Side-chain swaps in a nanobody against a bacterial small heat shock protein domain

The target was a bacterial protein containing a small heat shock protein (SHSP) domain. Its site consisted of beta strands and neighbouring loops, with hydrophobic side chains flanked by charged ones.

Target sequence: MDDFDRRILEEFKELERQMGRMLRSSSLSRAIPMTSTSGWQPAVDVYETTEDIIVLMDTAGIEIKHLAITAENKRITVEGRRNLPKRGNVCCIHQLEIEMGYFKRTISFPVSVKFSEPAFSCQNGILEIRLPKENKSCSVP

Starting nanobody: QVQLQESGGGLVQPGGSLRLSCAASGTIISENTMGWYRQAPGKERELVASISPEGFLLYAESVEGRFTISRDNVKNTLYLQMNSLKPEDTAMYYCRDRNTDSWGQGTQVTVSS

This is the structural model for those sequences.
């Protein structure tokens, strides 16, 4: 087995780990892209100000009615689904890069937040979640 | 003058369900961030669920998957569907209009075996 074949096998093993639990129609011999895990992961930035934690998430193409946010003192979980426009009668596919379907993303903070006063806005497909901090100081001096 | 009136509380066994309602007057709930809060004896009042004008939903992790916030804009009424109730959910439940900082008087939910 040459180095190219060895690298291909390792990349498949790593892909299966990244995609979560194994799907159960056939073991490791399957070319199954999906697992039993949380789906794709929207891109997220997290900022800290003196007053707030600010979470920005790329939610382009996600309908607000499909978003659910679960919060506690040091983390939030954002859950939803991205459904892209119908494409008509497709005969072949030349490129697929846009992730869609169910997602669930948990974001943790180094500081506690007061999630009783959250602020939400969505502008140009970017979701902003603003959470007041319990202690109004920055983590860095 | 804003008035919020909660109803639907009561005594229920663990695993049971209740639906809370909050009838609003003097405000249009579809234009405001509305929320359900609860306060157990000896504890601080905490957010349970909220809904923004745009329809963003937020839940406390302790109720995730069990509670559902919703609203009826025609009836100007906020709802909290509570399923799989636990003794830890025992509290006074309050409706709040966050934009006007208005609170209802609360409705008691008691979950006991």
């Amino acid at each position: 087995m040459d180095d190219f074949d060895r690298r291909i096998l390792e990349e498949f093993k790593e892909l299966e780990r990244q995609m979560g639990r194994m799907l159960r129609s056939s073991s490791l011999s399957r070319a199954i892209p999906m697992t039993s895990t949380s789906g794709w992961q929207p891109a997220v930035d997290v900022y800290e100000t003196t007053e707030d934690i600010i979470v920005l998430m790329d939610t382009a193409g996600i309908e607000i009615k499909h978003l659910a946010i679960t919060a506690e003192n040091k983390r939030i979980t954002v859950e939803g689904r991205r459904n892209l426009p119908k494409r008509g009668n497709v005969c072949c596919i030349h490129q697929l890069e846009i992730e869609m379907g169910y997602f669930k993303r948990t974001i943790s903070f180094p500081v506690s937040v007061k999630f009783s006063e959250p602020a939400f806005s969505c502008q140009n497909g970017i979701l902003e979640i603003r959470l007041p901090k319990e202690n109004k100081s920055c983590s860095v001096p | 003058q804003v008035q919020l009136q909660e109803s639907g509380g009561g005594l229920v066994q663990p695993g049971g369900s209740l639906r809370l309602s909050c009838a609003a007057s003097g405000t249009i709930i579809s234009e405001n961030t509305m929320g359900w809060y609860r306060q157990a004896p000896g504890k601080e009042r905490e957010l349970v669920a909220s809904i923004s004008p745009e329809g963003f939903l937020l839940y406390a992790e302790s109720v995730e998957g069990r509670f559902t916030i919703s609203r009826d804009n025609v009836k100007n009424t906020l709802y909290l569907q509570m399923n799989s109730l636990k003794p830890e959910d025992t509290a006074m439940y309050y409706c709040r209009d966050r934009n006007t900082d208005s609170w209802g008087q609360g409705t008691q939910v008691t979950v006991s075996s």

Residues are numbered sequentially along each chain, not by an antibody scheme. All structures and all effects of sequence changes were computed rather than measured.

In the starting model, the nanobody's CDR2 paired backbone to backbone with target Ile69 and Ala71. Framework residues and CDR3 met the target loop running from Phe115 to Pro118. Each mutant was built from the current lead, initially this design, and compared with it.

The first mutant was L57R/Y59R, in CDR2. Leu57 had made a backbone hydrogen bond with target Ile69, and Tyr59 had done so with Ile69 and Ala71. The pair was predicted to be helpful and became the current lead. The backbone pairing survived, while Arg57 added a hydrogen bond to the backbone of target Lys65. Arg59 lay against and hydrogen-bonded to target Thr70, and formed a salt bridge with Glu79. Long polar side chains probably reached partners the originals could not, though neither swap was tested alone.

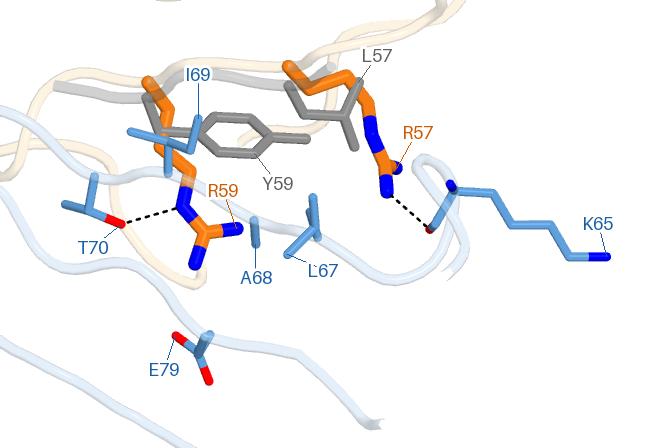
L57R/Y59R near target Lys65, Ile69, Thr70 and Glu79, with old side chains gray, new ones orange and target residues blue. Only one of the repeated predictions is pictured each time, with dashes for its possible hydrogen bonds; the description keeps to bonds found in a majority of the models.

S52L replaced a CDR2 serine that only grazed target Phe120. This swap was predicted to be very harmful, and the nanobody could no longer be placed with confidence. Leucine can suit an aromatic neighbour, but there may have been too little room for it here.

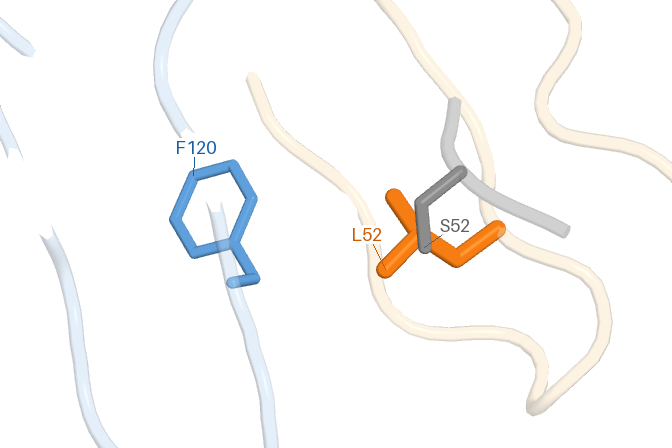
S52L beside target Phe120.

In E54I/R98I, Glu54 of CDR2 had brushed target Ile64, while Arg98 of CDR3 had rested on target Glu117 and Pro118 and hydrogen-bonded to the proline's backbone. The mutant was predicted to be highly harmful. No reliable binding arrangement emerged. Isoleucine's side chain cannot donate a hydrogen bond, a plausible cost at position 98, but the swap at 54 could also have been responsible.

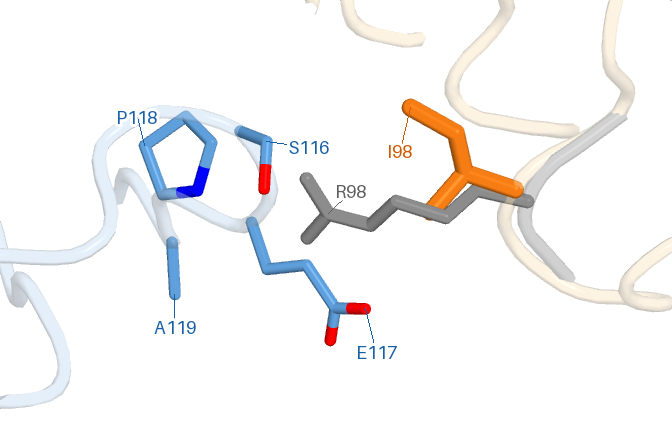
R98I laid onto the earlier design's pose, near target Ser116, Glu117, Pro118 and Ala119.

R59I/R98F exchanged the arginine touching target Thr70 and Glu79 along with the one touching Glu117 and Pro118. A harmful effect was predicted. Ile59 kept only the backbone pairing, Phe98 made glancing contact with the target loop, and the nanobody's Ala60 left target Phe115. Hydrophobic side chains apparently gave up polar bonds without gaining much packing.

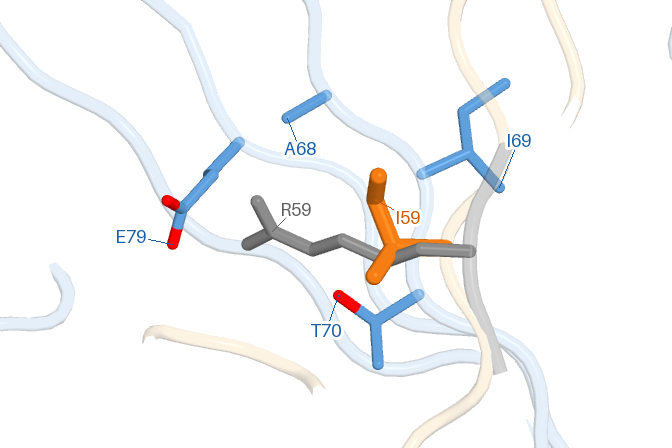
R59I with target Ala68, Ile69, Thr70 and Glu79.

R59K/R98K put lysines in place of the same arginines, by target Glu79 and Glu117 respectively. The prediction was that this would be very harmful. The model found no dependable pose, even though both charges were preserved. Lysine is shorter and lacks arginine's flat, multiply hydrogen-bonding tip, which may have mattered at either position.

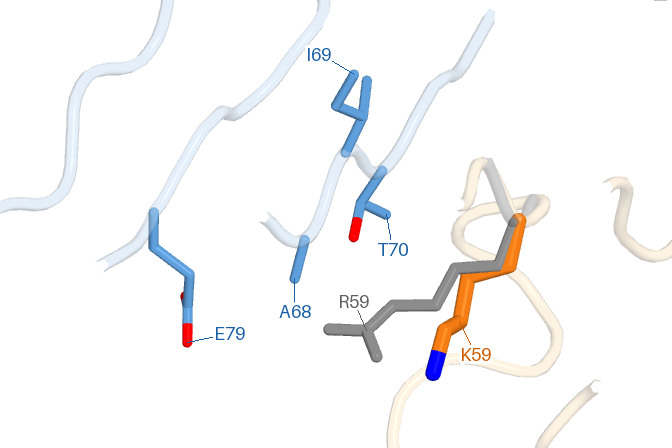
R59K near target Ile69, Thr70 and Glu79.

T33F altered a CDR1 threonine that had no consistent contact with the target. It was predicted to be helpful, and the mutant took over as the current lead. Phe33 settled against target Pro118 and Phe120. Aromatic rings pack well with both proline and phenylalanine, so the larger side chain probably covered hydrophobic surface beyond threonine's reach.

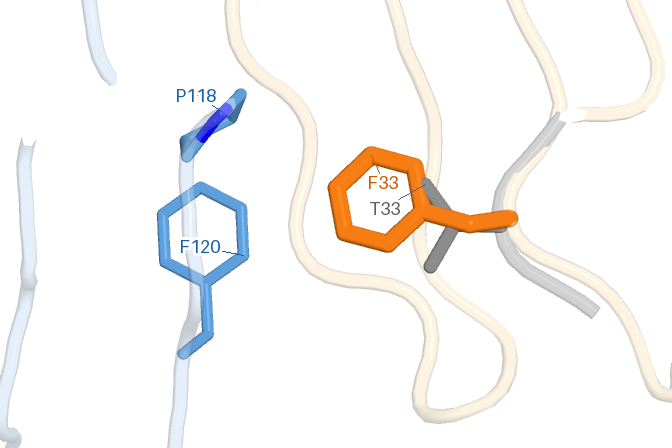
T33F with target Pro118 and Phe120.

L58I changed the CDR2 leucine nestled among target Ile69, Ala71, Pro118 and Phe120. The swap was predicted to be strongly harmful. Ile58 touched the same residues, so the contacts did not explain the result. Branching nearer the backbone may have fitted this hydrophobic hollow less well.

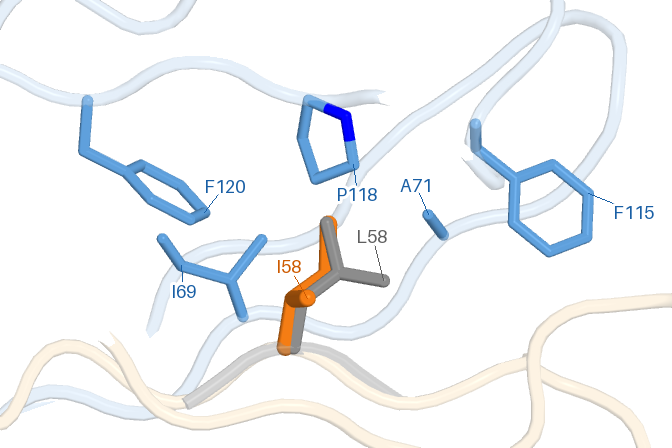
L58I among target Ile69, Ala71, Phe115, Pro118 and Phe120.

R57I/R98Q came next. In the current lead, Arg57 hydrogen-bonded to the backbone of target Lys65 and Leu67, and Arg98 combined a salt bridge to Glu117 with its bond to Pro118. Together the swaps were predicted to be very harmful. Ile57 retained only the backbone pairing with Ile69, and Gln98 only the bond to Pro118. The nanobody's Leu47 and Ala60 also lost touch with target Ser116 and Phe115, respectively. Removing polar anchors at both ends probably loosened the interface.

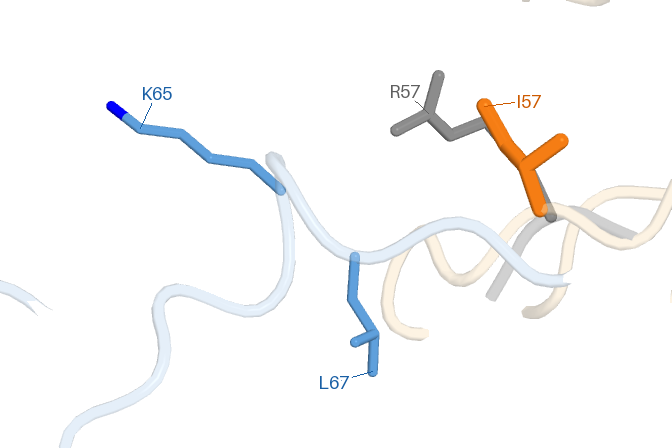
R57I beside target Lys65 and Leu67.

R98Y changed only the arginine engaging target Glu117 and Pro118. This too was predicted to be highly harmful. Tyr98 still lay against Glu117 and hydrogen-bonded to the backbone of target Ser116, but the salt bridge and the Pro118 bond were gone, as was the contact of nanobody Ala60 with Phe115. Taken with the lysine and glutamine mutants, this suggested that the loop favored arginine's combination of charge, reach and hydrogen bonding.

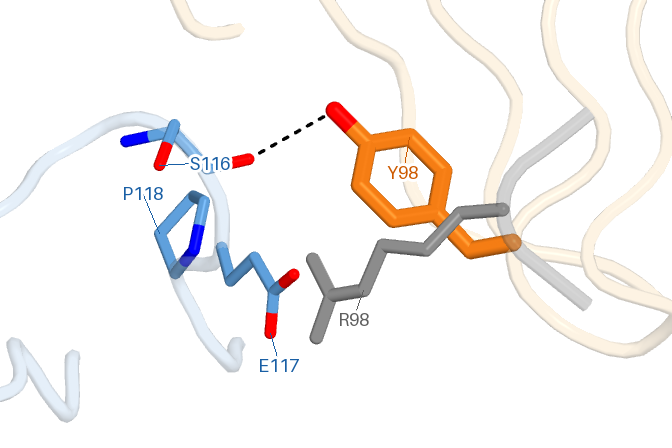
R98Y with target Ser116, Glu117 and Pro118.

F33G/G55T involved the ring lying on target Pro118 and Phe120 and a CDR2 glycine that skimmed target Ile64. The combination was predicted to be severely harmful, leaving no trustworthy model of the complex. Glycine removed the ring's packing, while threonine may have strained a turn that relied on glycine's backbone freedom. The two effects could not be separated.

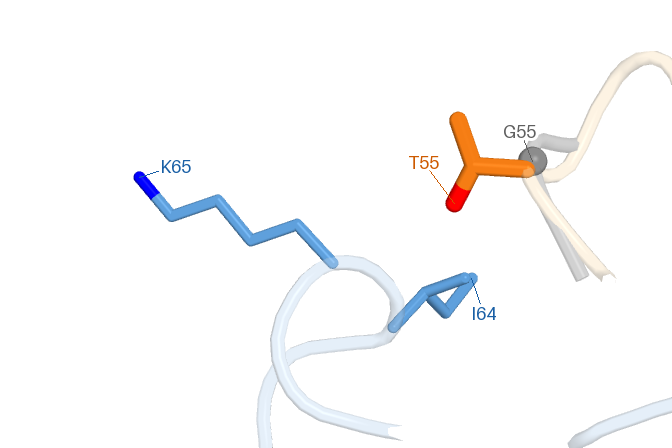
G55T laid onto the earlier design's pose, beside target Ile64 and Lys65.

S52R returned to the CDR2 serine, which now sat against target Phe120. Arginine here was predicted to be very harmful, and the nanobody's placement became uncertain. Since hydrophobic leucine and charged arginine had fared alike, their greater size was the likeliest shared cause.

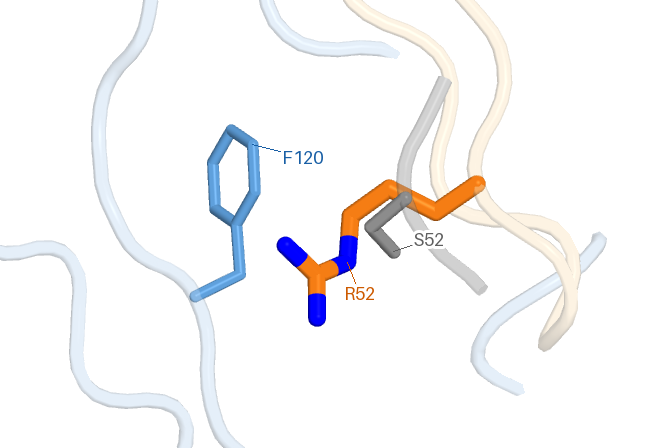
S52R next to target Phe120.

In F56R/R96L, Phe56 of CDR2 had packed among target Ile64, Leu67, Phe120, Cys122 and Leu127, and Arg96 of CDR3 had formed a salt bridge with target Glu117. The predicted effect was strongly harmful. No convincing complex was obtained. The mutant put a charge into a hydrophobic pocket and removed one from beside an acid, and either mismatch might have sufficed.

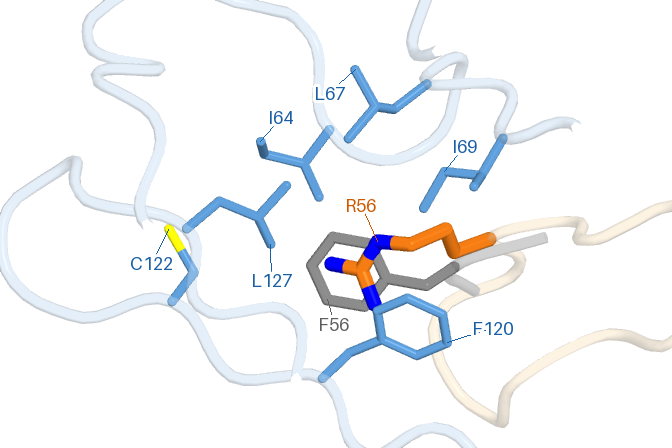
F56R with target Ile64, Leu67, Ile69, Phe120, Cys122 and Leu127.

G55V/R96I replaced the glycine near target Ile64 and the arginine paired with target Glu117. These swaps were also predicted to be very harmful, again without a reliable pose. Valine may have distorted the turn, and isoleucine could not form the salt bridge. Neither position was ever changed alone, so the blame remained uncertain.

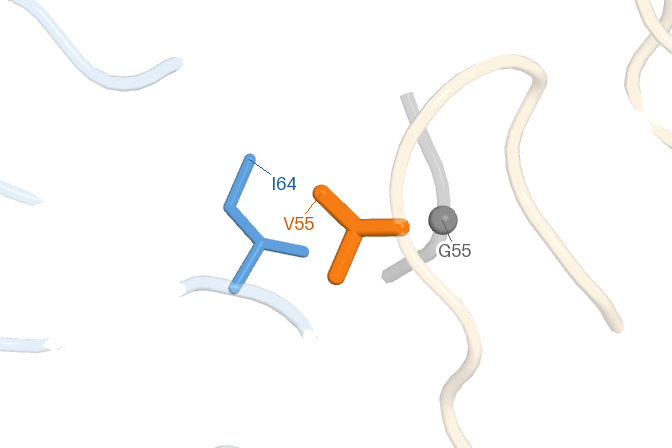
G55V laid onto the earlier design's pose, next to target Ile64.

R59Y/R98E restored the original tyrosine in place of the arginine touching target Thr70 and Glu79, and reversed the charge facing target Glu117. The mutant was predicted to be highly harmful, and its position on the target could not be established. Tyr59 had been compatible with the starting complex, so repulsion between Glu98 and Glu117 was the more likely cause.

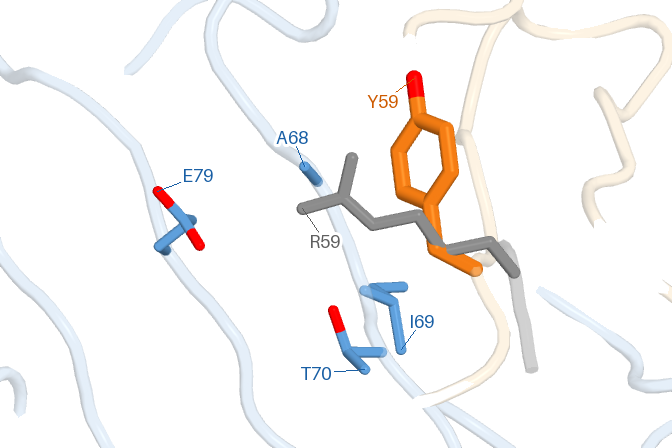
R59Y near target Ile69, Thr70 and Glu79.

S50V/F56Y changed a CDR2 serine at the fringe of target Pro118 and the phenylalanine in the pocket around target Leu67 and Phe120. The pair was predicted to be helpful and became the current lead. Val50 now made firm contact with Pro118, and Tyr56 stayed against Ile64, Leu67, Phe120 and Leu127, though not Cys122. The nanobody's Glu61 regained a salt bridge with target Arg75 seen in the starting model, while Arg59 lost its contacts with Thr70 and Glu79. Fuller coverage of the proline may have contributed, but neither swap was isolated, and the gain came despite those losses.

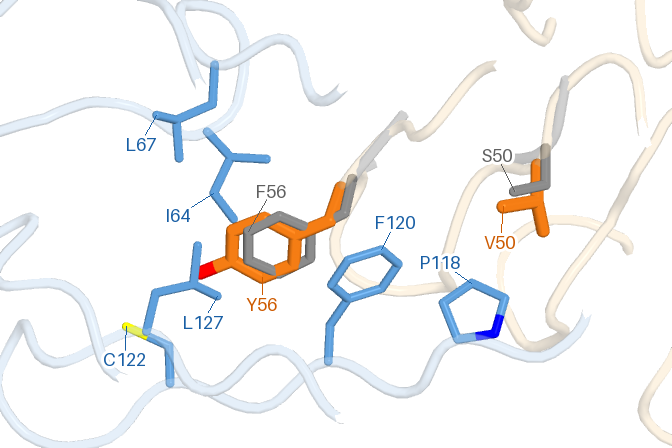
S50V/F56Y with target Ile64, Leu67, Pro118, Phe120, Cys122 and Leu127.

This mutant, carrying T33F/S50V/F56Y/L57R/Y59R, was the best design overall. It was predicted to be far better than the starting nanobody, with a confidently modelled interface in which Phe33 now touched target Ala119 and Phe120.

Final nanobody: QVQLQESGGGLVQPGGSLRLSCAASGTIISENFMGWYRQAPGKERELVAVISPEGYRLRAESVEGRFTISRDNVKNTLYLQMNSLKPEDTAMYYCRDRNTDSWGQGTQVTVSS

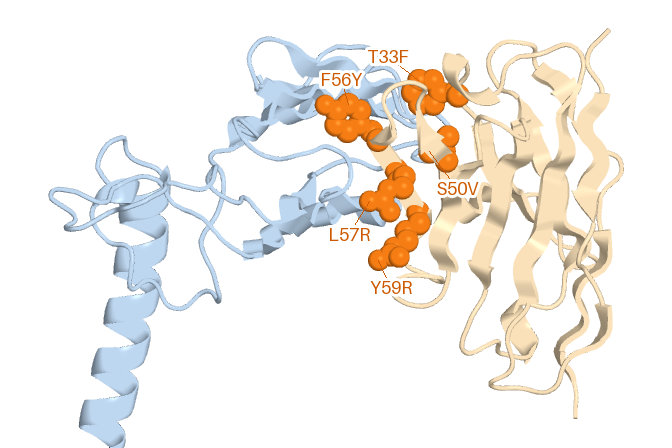
The final complex, with the target pale blue, the nanobody pale orange and side chains that differ from the start as orange spheres.

For this target, the predictions favored a CDR2 whose backbone at positions 57 and 59 paired with the strand bearing target Ile69 and Ala71, with closely fitting hydrophobic side chains alongside. The best design had an aromatic ring at 56 in the pocket around target Leu67, leucine at 58, and Phe33 and Val50 over the patch from target Pro118 to Phe120. Framework Tyr37, Leu47 and Ala60 met target Phe115 and Ser116, and Glu61 paired with target Arg75.

At the edges, the predictions favored arginine, most clearly at 98, facing target Glu117. Arginines at 96, also by Glu117, and at 57, reaching the target backbone, were supported only by paired swaps, and the side-chain contacts of Arg59 appeared dispensable. The changes to avoid were a large residue at 52, isoleucine at 58 and replacement of Arg98. On weaker evidence, the predictions also favored keeping glycine at 55 and keeping charge out of the pocket at 56.